Q: An arginine projects from a helix of our target, ribosomal RNA small subunit methyltransferase B from Enterobacterales, beside a patch of leucines. The target sequence, possibly just one domain, is: MKNNYNLRSIAAQTIGQVLDQGQSLSTLLPALNNKISDKDRALLQELCFGTLRVLPQLEWCIQQLMAKPMVGKQRTLHYLLMVGMYQLLYTRIPAHAAWRKRSMARWR

The starting binder is a nanobody: QVQLVESGGGLVRTGGSLRLSCAASGSISSDNIMKWYRQAPGLQREWIATILSSGSTYYASSVEGRFTGSRENEETVYLYLNNLEPEDTAVYYCEVQDLRGLRDYWGQGTQVTVSS

In silico complex, binder last:
């Protein structure tokens, strides 16, 4: 199967299941391991754990940048924005390096 | 090993209030998520609240506005049950999801009974 997954989207969906649907990372992450490369497993775990640890700060940041809150039926899009913000603000990856990591993950 | 003990359950009349407590014993990471669930007889366990290590809370729509979760510290959370109705009668369970070890721990539950 071609590598046609977006790791940030997977992280966003996983976070939503933990927060809104009563799931746990201990159940969700192992179920994904067979569908994701070994290198991407570590990054997925970092995205999920990191975003959850600083979620209130990320929500505050997004609210400062958005004129209107994102509401309605697309909560996964909201969490995707949070995952992206987490990477930019907390991982200390320069924009160029972040672009390169996304290209490598996508290629895999 | 981590053990969770729920307390504060009991018999209360419709419209009444209770405060449930969940305390973890043993070594637990400060990076944890604590959750509340309930299970009425013959029904599936229902998620009702999520409490992050930061104290941020999320609620199922069935209880939002009536139940309030709070975190005292890394090992203890509360669930305030307000405006109770007979359909809130259930065993209430606490869970901790330890983010470092990817381990979940469950309490034995505390009974809440709401009489009409």
């Amino acid at each position: 199967m071609k590598n046609n997954y977006n790791l940030r989207s997977i992280a966003a969906q996983t976070i939503g299941q933990v927060l809104d649907q009563g799931q746990s990372l201990s159940t969700l992450l192992p179920a994904l391991n067979n569908k994701i490369s070994d290198k991407d497993r570590a990054l997925l775990q970092e995205l999920c754990f990191g975003t959850l640890r600083v979620l209130p700060q990320l929500e505050w940041c997004i609210q400062q940048l958005m004129a209107k809150p994102m509401v309605g039926k697309q909560r996964t899009l909201h969490y995707l924005l949070m995952v992206g913000m987490y990477q930019l603000l907390y991982t200390r990856i320069p924009a160029h390096a972040a672009w390169r990591k996304r290209s490598m993950a996508r290629w895999r | 090993q981590v053990q969770l003990v729920e307390s504060g359950g009991g018999l209360v009349r419709t419209g009444g209030s209770l405060r449930l407590s969940c305390a973890a014993s043993g070594s637990i990471s400060s990076d944890n998520i604590m959750k509340w669930y309930r299970q009425a007889p013959g029904l599936q366990r229902e998620w009702i609240a999520t409490i992050l290590s930061s104290g941020s809370t999320y609620y199922a729509s069935s209880v939002e506005g009536r139940f309030t979760g709070s975190r005292e510290n890394e090992e203890t959370v509360y669930l305030y049950l307000n405006n109770l109705e007979p359909e809130d009668t259930a065993v209430y369970y606490c869970e901790v999801q330890d983010l470092r070890g990817l381990r979940d721990y469950w309490g034995q539950g505390t009974q809440v009974t709401v009489s009409s």

How do they meet?

A: The structures and all changes in binding are computed, not measured. Numbering runs sequentially along each chain, with no antibody scheme.

That arginine, target Arg53, forms a salt bridge with binder Asp31 in CDR1. CDR2 lies against target Leu19, Leu55 and Pro56, and CDR3 covers Leu25 and Phe49. Binder Lys35, Tyr37, Gln97 and Asp104 hydrogen-bond along the target stretch from Gly22 to Ser26.

Q: Is the binder weaker or stronger with D31V/R100E?

A: Stronger, by prediction, so this becomes the running best. Binder Val31 still rests against target Arg53 but gives up the salt bridge. In CDR3, Glu100 forms one with Arg53, which binder Arg100 only grazed. Replacing a like charge with an opposite one plausibly helps, though neither mutation is tested alone.

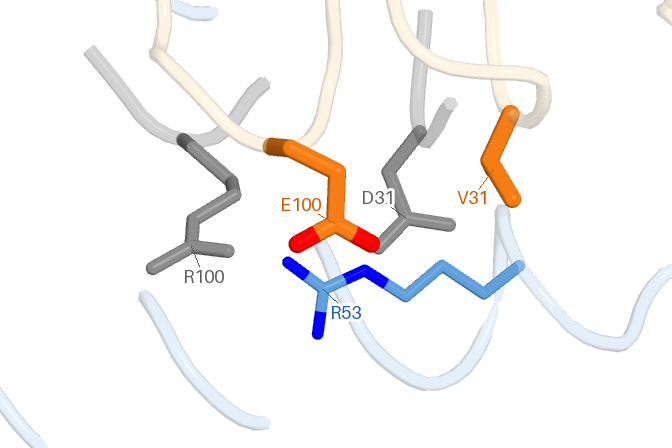
D31V/R100E beside target Arg53, with old side chains in gray, new ones in orange and target residues in blue. Only one of the repeated predictions is pictured each time, with dashes for its possible hydrogen bonds; the description keeps to bonds found in a majority of the models.

Q: Where does the Y58V variant land relative to the running best?

A: Below it in predicted binding. In CDR2, Tyr58 lies against target Leu19 and Asp20 and hydrogen-bonds to Glu59. Valine only skims Leu19, Asp20 and Arg75, suggesting that this short, branched side chain covers the surface poorly.

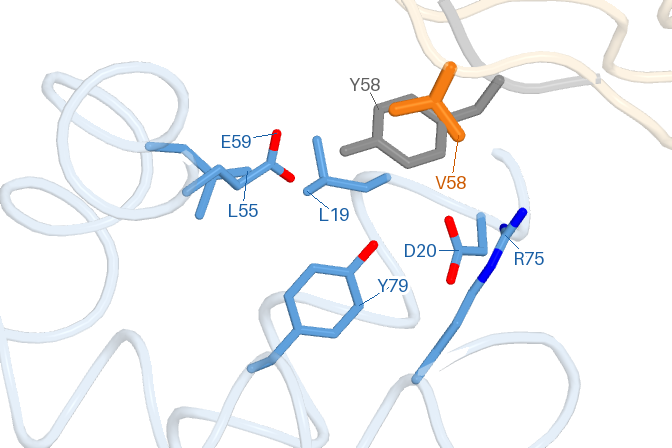
Y58V with target Leu19, Asp20, Glu59 and Arg75.

Q: Is binding lower or higher after L99I?

A: Higher, as modelled, and the mutation is kept. In the running best, Leu99 of CDR3 touches target Leu52, and its backbone hydrogen-bonds to Arg53. Isoleucine loses that bond but meets target Leu25, Phe49 and Leu52. The side chains are the same size, so the different branching probably suits this hydrophobic patch.

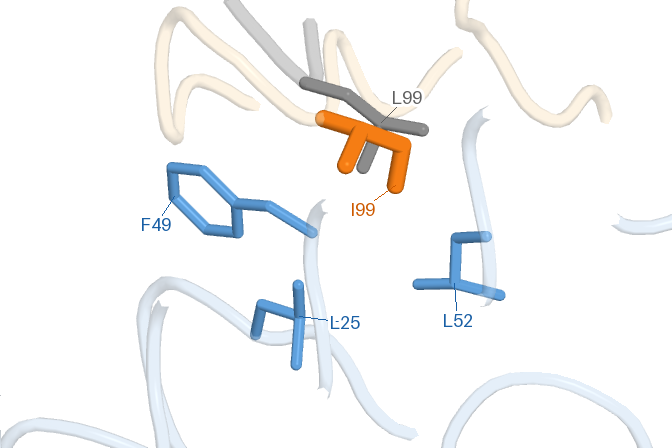
L99I with target Leu25, Phe49 and Leu52.

Q: Does the I33P variant improve binding?

A: No, it is a large predicted regression. Binder Ile33 in CDR1 sits against target Leu52, and with proline the nanobody cannot be placed reliably. Proline restricts the backbone and removes its amide hydrogen, but without a dependable structure the cause stays open.

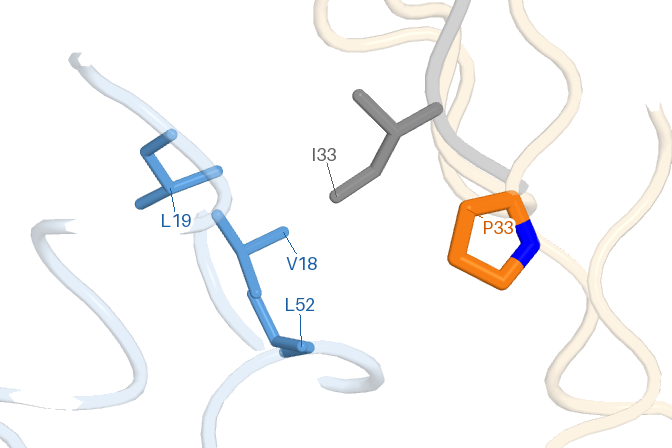
I33P with target Val18, Leu19 and Leu52.

Q: Is I33T good or bad for binding?

A: Very bad, the prediction says, again with no trustworthy arrangement of the complex. Threonine branches like isoleucine but brings a hydroxyl, which may be unwelcome where Ile33 met target Leu52.

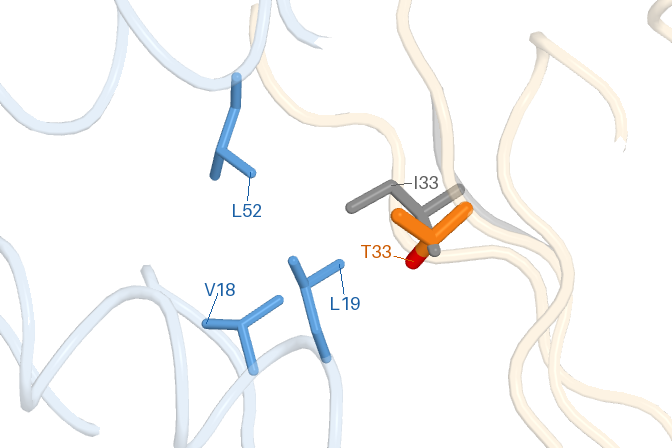
I33T with target Val18, Leu19 and Leu52.

Q: Does Q97L raise, lower or preserve binding?

A: It lowers predicted binding sharply. Gln97 in CDR3 hydrogen-bonds to the backbone of target Gln23 and leans on Ser24. Leucine yields no convincing complex, perhaps because a wholly nonpolar side chain sits badly against this polar loop.

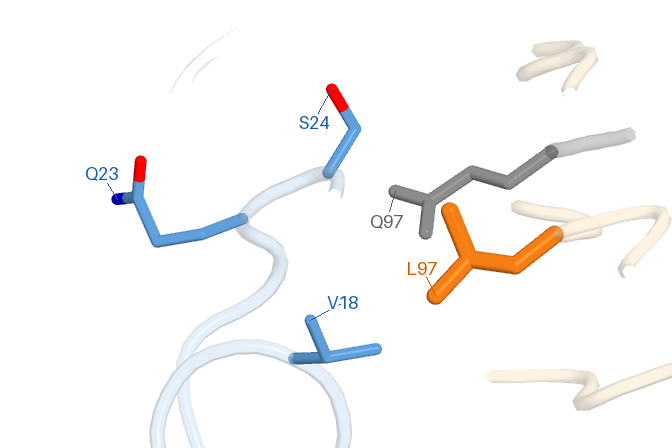
Q97L with target Val18, Gln23 and Ser24.

Q: Weaker or stronger with D104P?

A: Far weaker, as computed. Asp104 in CDR3 hydrogen-bonds to target Ser24 and Ser26, and with proline the binding position becomes uncertain. Proline has no side-chain acceptor for those serines and might also distort the binder's loop.

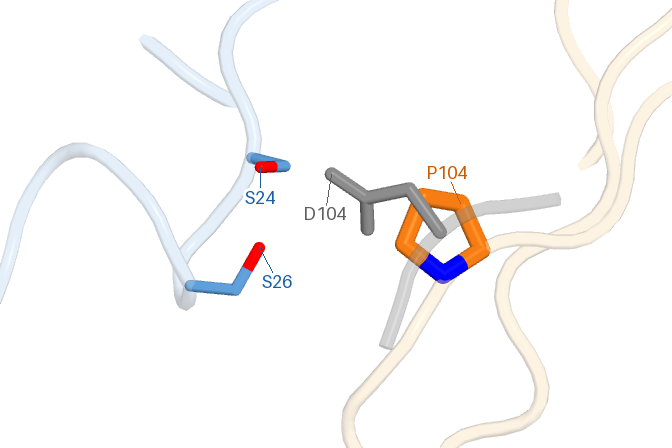
D104P with target Ser24 and Ser26.

Q: Where does G55T land against the running best?

A: Above it in the prediction, so it joins D31V/R100E and L99I. Gly55 in CDR2 has no consistent target contact, while threonine brushes target Pro56 and Glu59. Binder Leu52 takes over from Ser54 in touching Pro56, and binder Ile99 loses target Leu25. Threonine's light contacts hardly explain the gain, which may come from stiffening or shifting CDR2.

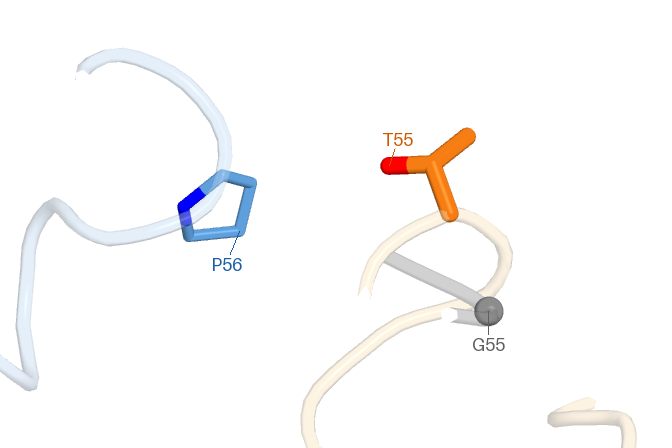
G55T with target Pro56.

Q: Is binding lower or higher after I33P/S54P?

A: Neither; it is predicted to be essentially the same, and the pair is not kept. Binder Pro33 loses the contact with target Leu52, and position 54 has no lasting contact before or after. Binder Val31 picks up target Leu52 and Ile99 regains Leu25, while binder Leu52 leaves Pro56.

Val31 may be filling in for Ile33. Both Thr55 and Pro54 are new since I33P alone, so neither can be credited with the tolerance.

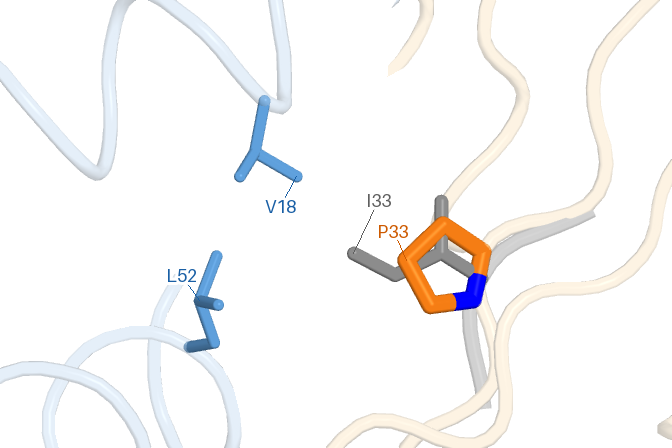
I33P with target Val18 and Leu52.

Q: Is the Y58L/D104V variant an improvement?

A: No, a regression in modelled binding. Binder Leu58 still covers target Leu19 and Asp20 but cannot hydrogen-bond to Glu59, and Val104 merely grazes Ser24 and Ser26. Elsewhere, binder Ile33 and Leu52 gain contact with target Leu19, and Tyr37 with Gly22, while binder Trp47 loses Gln21 and Leu52 loses Pro56. The missing bonds to the serines are a plausible cost, but the mutations' effects cannot be separated.

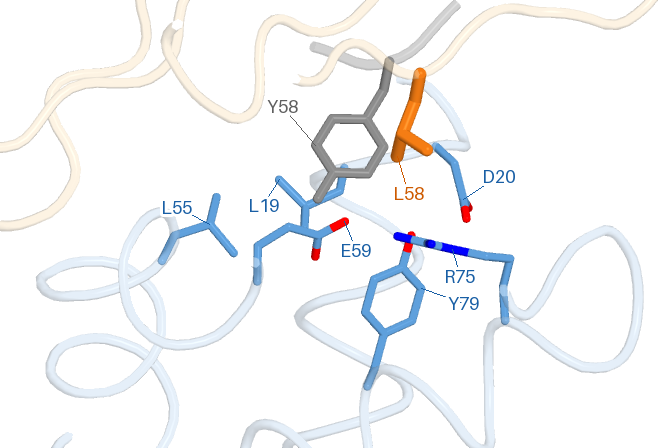
Y58L with target Leu19, Asp20 and Glu59.

Q: Good or bad for binding: Q97Y?

A: Bad, by a wide predicted margin. Tyrosine loses the hydrogen bond to the target's Gln23 backbone and scarcely reaches Ser24 and Leu25. Binder Glu100 also parts from target Phe49, and Leu102 from Ser26, suggesting that the bulky ring displaces CDR3.

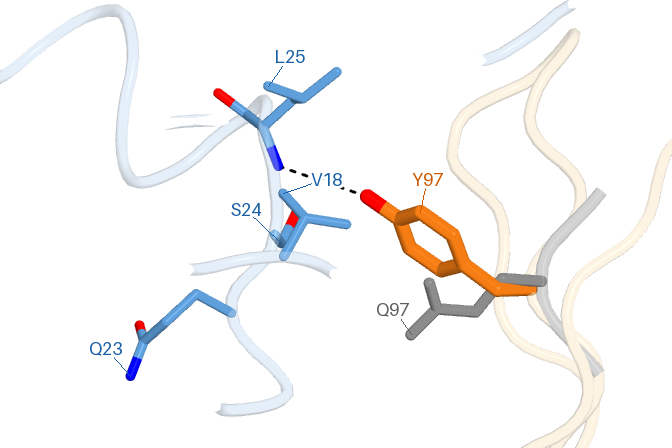
Q97Y with target Gln23, Ser24 and Leu25, the old binder overlaid on the new pose.

Q: Does I33V raise, lower or preserve binding?

A: It preserves predicted binding, and Ile33 stays. The shorter valine has no regular contact with target Leu52, while binder Ile99 recovers Leu25. Direct contact from position 33 thus seems dispensable. Valine and threonine are similar in shape, which points to polarity as threonine's problem, although that variant lacked Thr55.

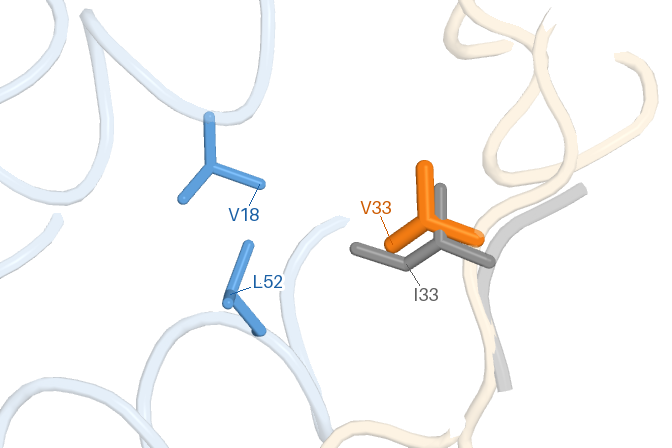
I33V with target Val18 and Leu52.

Q: Is the binder weaker or stronger with S53R?

A: Neither, as modelled, so Ser53 remains. Serine and arginine at this CDR2 position both rest on target Pro56, and binder Ile99 again picks up Leu25. The added charge finds no partner, which may be why it brings nothing.

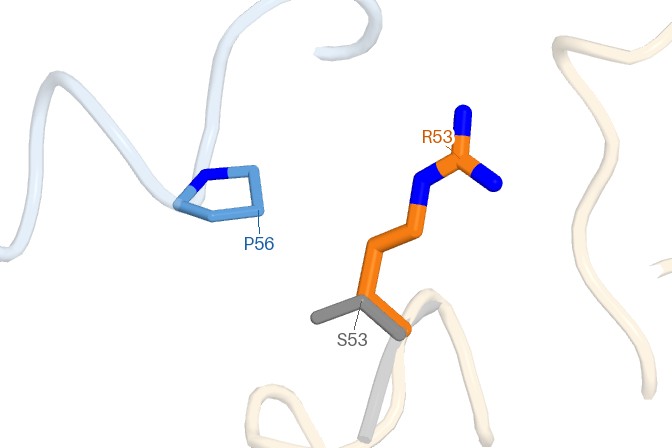
S53R with target Pro56.

Q: Where does Q97D land relative to the running best?

A: Below it, by prediction. Aspartate stays against target Ser24 but loses the bond to the Gln23 backbone, and binder Glu100 loses target Phe49. Unlike glutamine, aspartate is charged and cannot donate a side-chain hydrogen bond, so it may be a poor neighbor for backbone carbonyls.

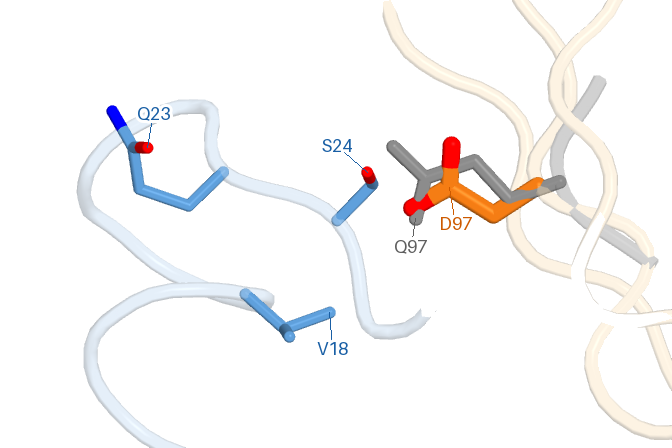
Q97D with target Val18, Gln23 and Ser24.

Q: Is binding lower or higher after Y58N?

A: Neither; expected binding is about the same, and Tyr58 is retained. Asparagine keeps contact with target Leu19 but gives up Asp20 and the bond to Glu59. That bond therefore looks optional, and valine's trouble may lie in its faint contact with Leu19.

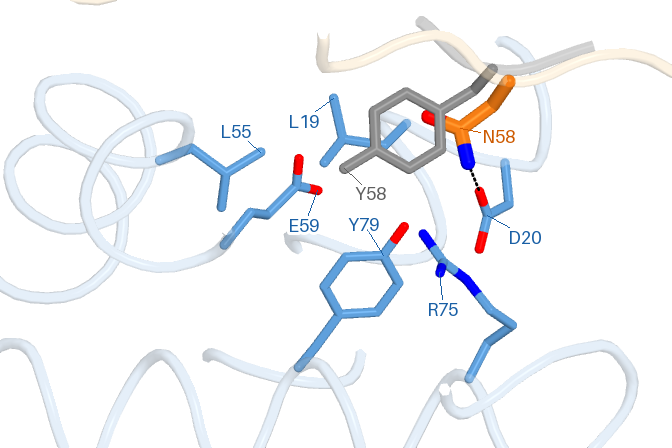
Y58N with target Leu19, Asp20 and Glu59.

Q: Does Q97T/I99V improve binding?

A: No, it is predicted to be neither better nor worse, and the running best stands. Binder Val99 meets target Phe49 and Leu52 as isoleucine does, while Thr97 has no stable contact with the target. The bond to Gln23 can evidently be spared, at least alongside Val99. The other replacements at 97 may suffer more from what they introduce than from what they remove.

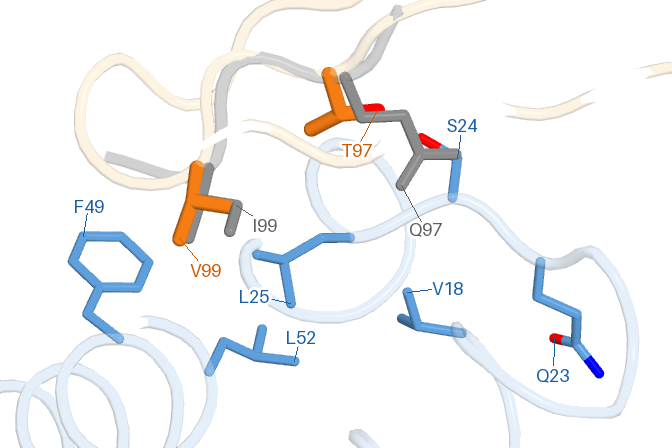
Q97T/I99V with target Gln23, Ser24, Phe49 and Leu52.

Q: Is Y58W good or bad for binding?

A: Neither, in the prediction, so it is not adopted. Tryptophan still covers target Leu19 and Asp20, reaches Leu55, and hydrogen-bonds to Tyr79 in place of Glu59. The larger ring appears to fit without a net benefit.

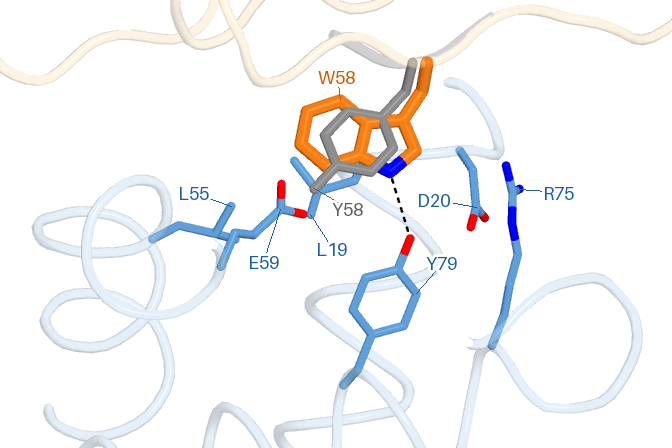
Y58W with target Leu19, Asp20, Leu55, Glu59 and Tyr79.

Q: Which design is best overall?

A: The one carrying D31V/G55T/L99I/R100E. Its predicted binding is far better than the starting nanobody's, with moderate confidence in the modelled interface. Its sequence is: QVQLVESGGGLVRTGGSLRLSCAASGSISSVNIMKWYRQAPGLQREWIATILSSTSTYYASSVEGRFTGSRENEETVYLYLNNLEPEDTAVYYCEVQDIEGLRDYWGQGTQVTVSS

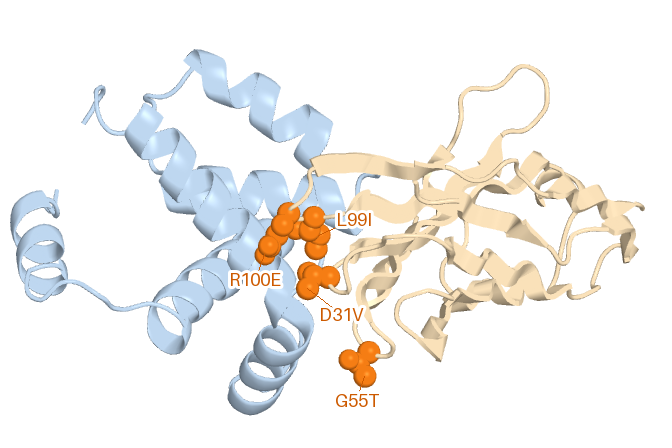
The final complex, with the target in pale blue, the binder in pale orange and the side chains that differ from the start as orange spheres.

Q: What does this target want from a binder?

A: The predictions favor an acidic partner for target Arg53 at binder position 100, together with Val31. Next to it, they favor a beta-branched hydrophobic residue at 99, such as isoleucine, against target Phe49 and Leu52. In CDR2 they prefer threonine to glycine at 55, and a residue at 58 that sits firmly on target Leu19, whether tyrosine, tryptophan or asparagine.

Along the target's loop they favor polar partners: binder Asp104 for target Ser24 and Ser26, and a neutral polar residue such as glutamine at 97. Binder Lys35, Tyr37, Trp47 and Leu102 also line this region, though no variant tests them.

They count against leucine, tyrosine or aspartate at 97, valine at 58, and proline or possibly valine at 104. At 33, threonine fares badly and proline depends on its surroundings, so the predictions favor isoleucine or valine.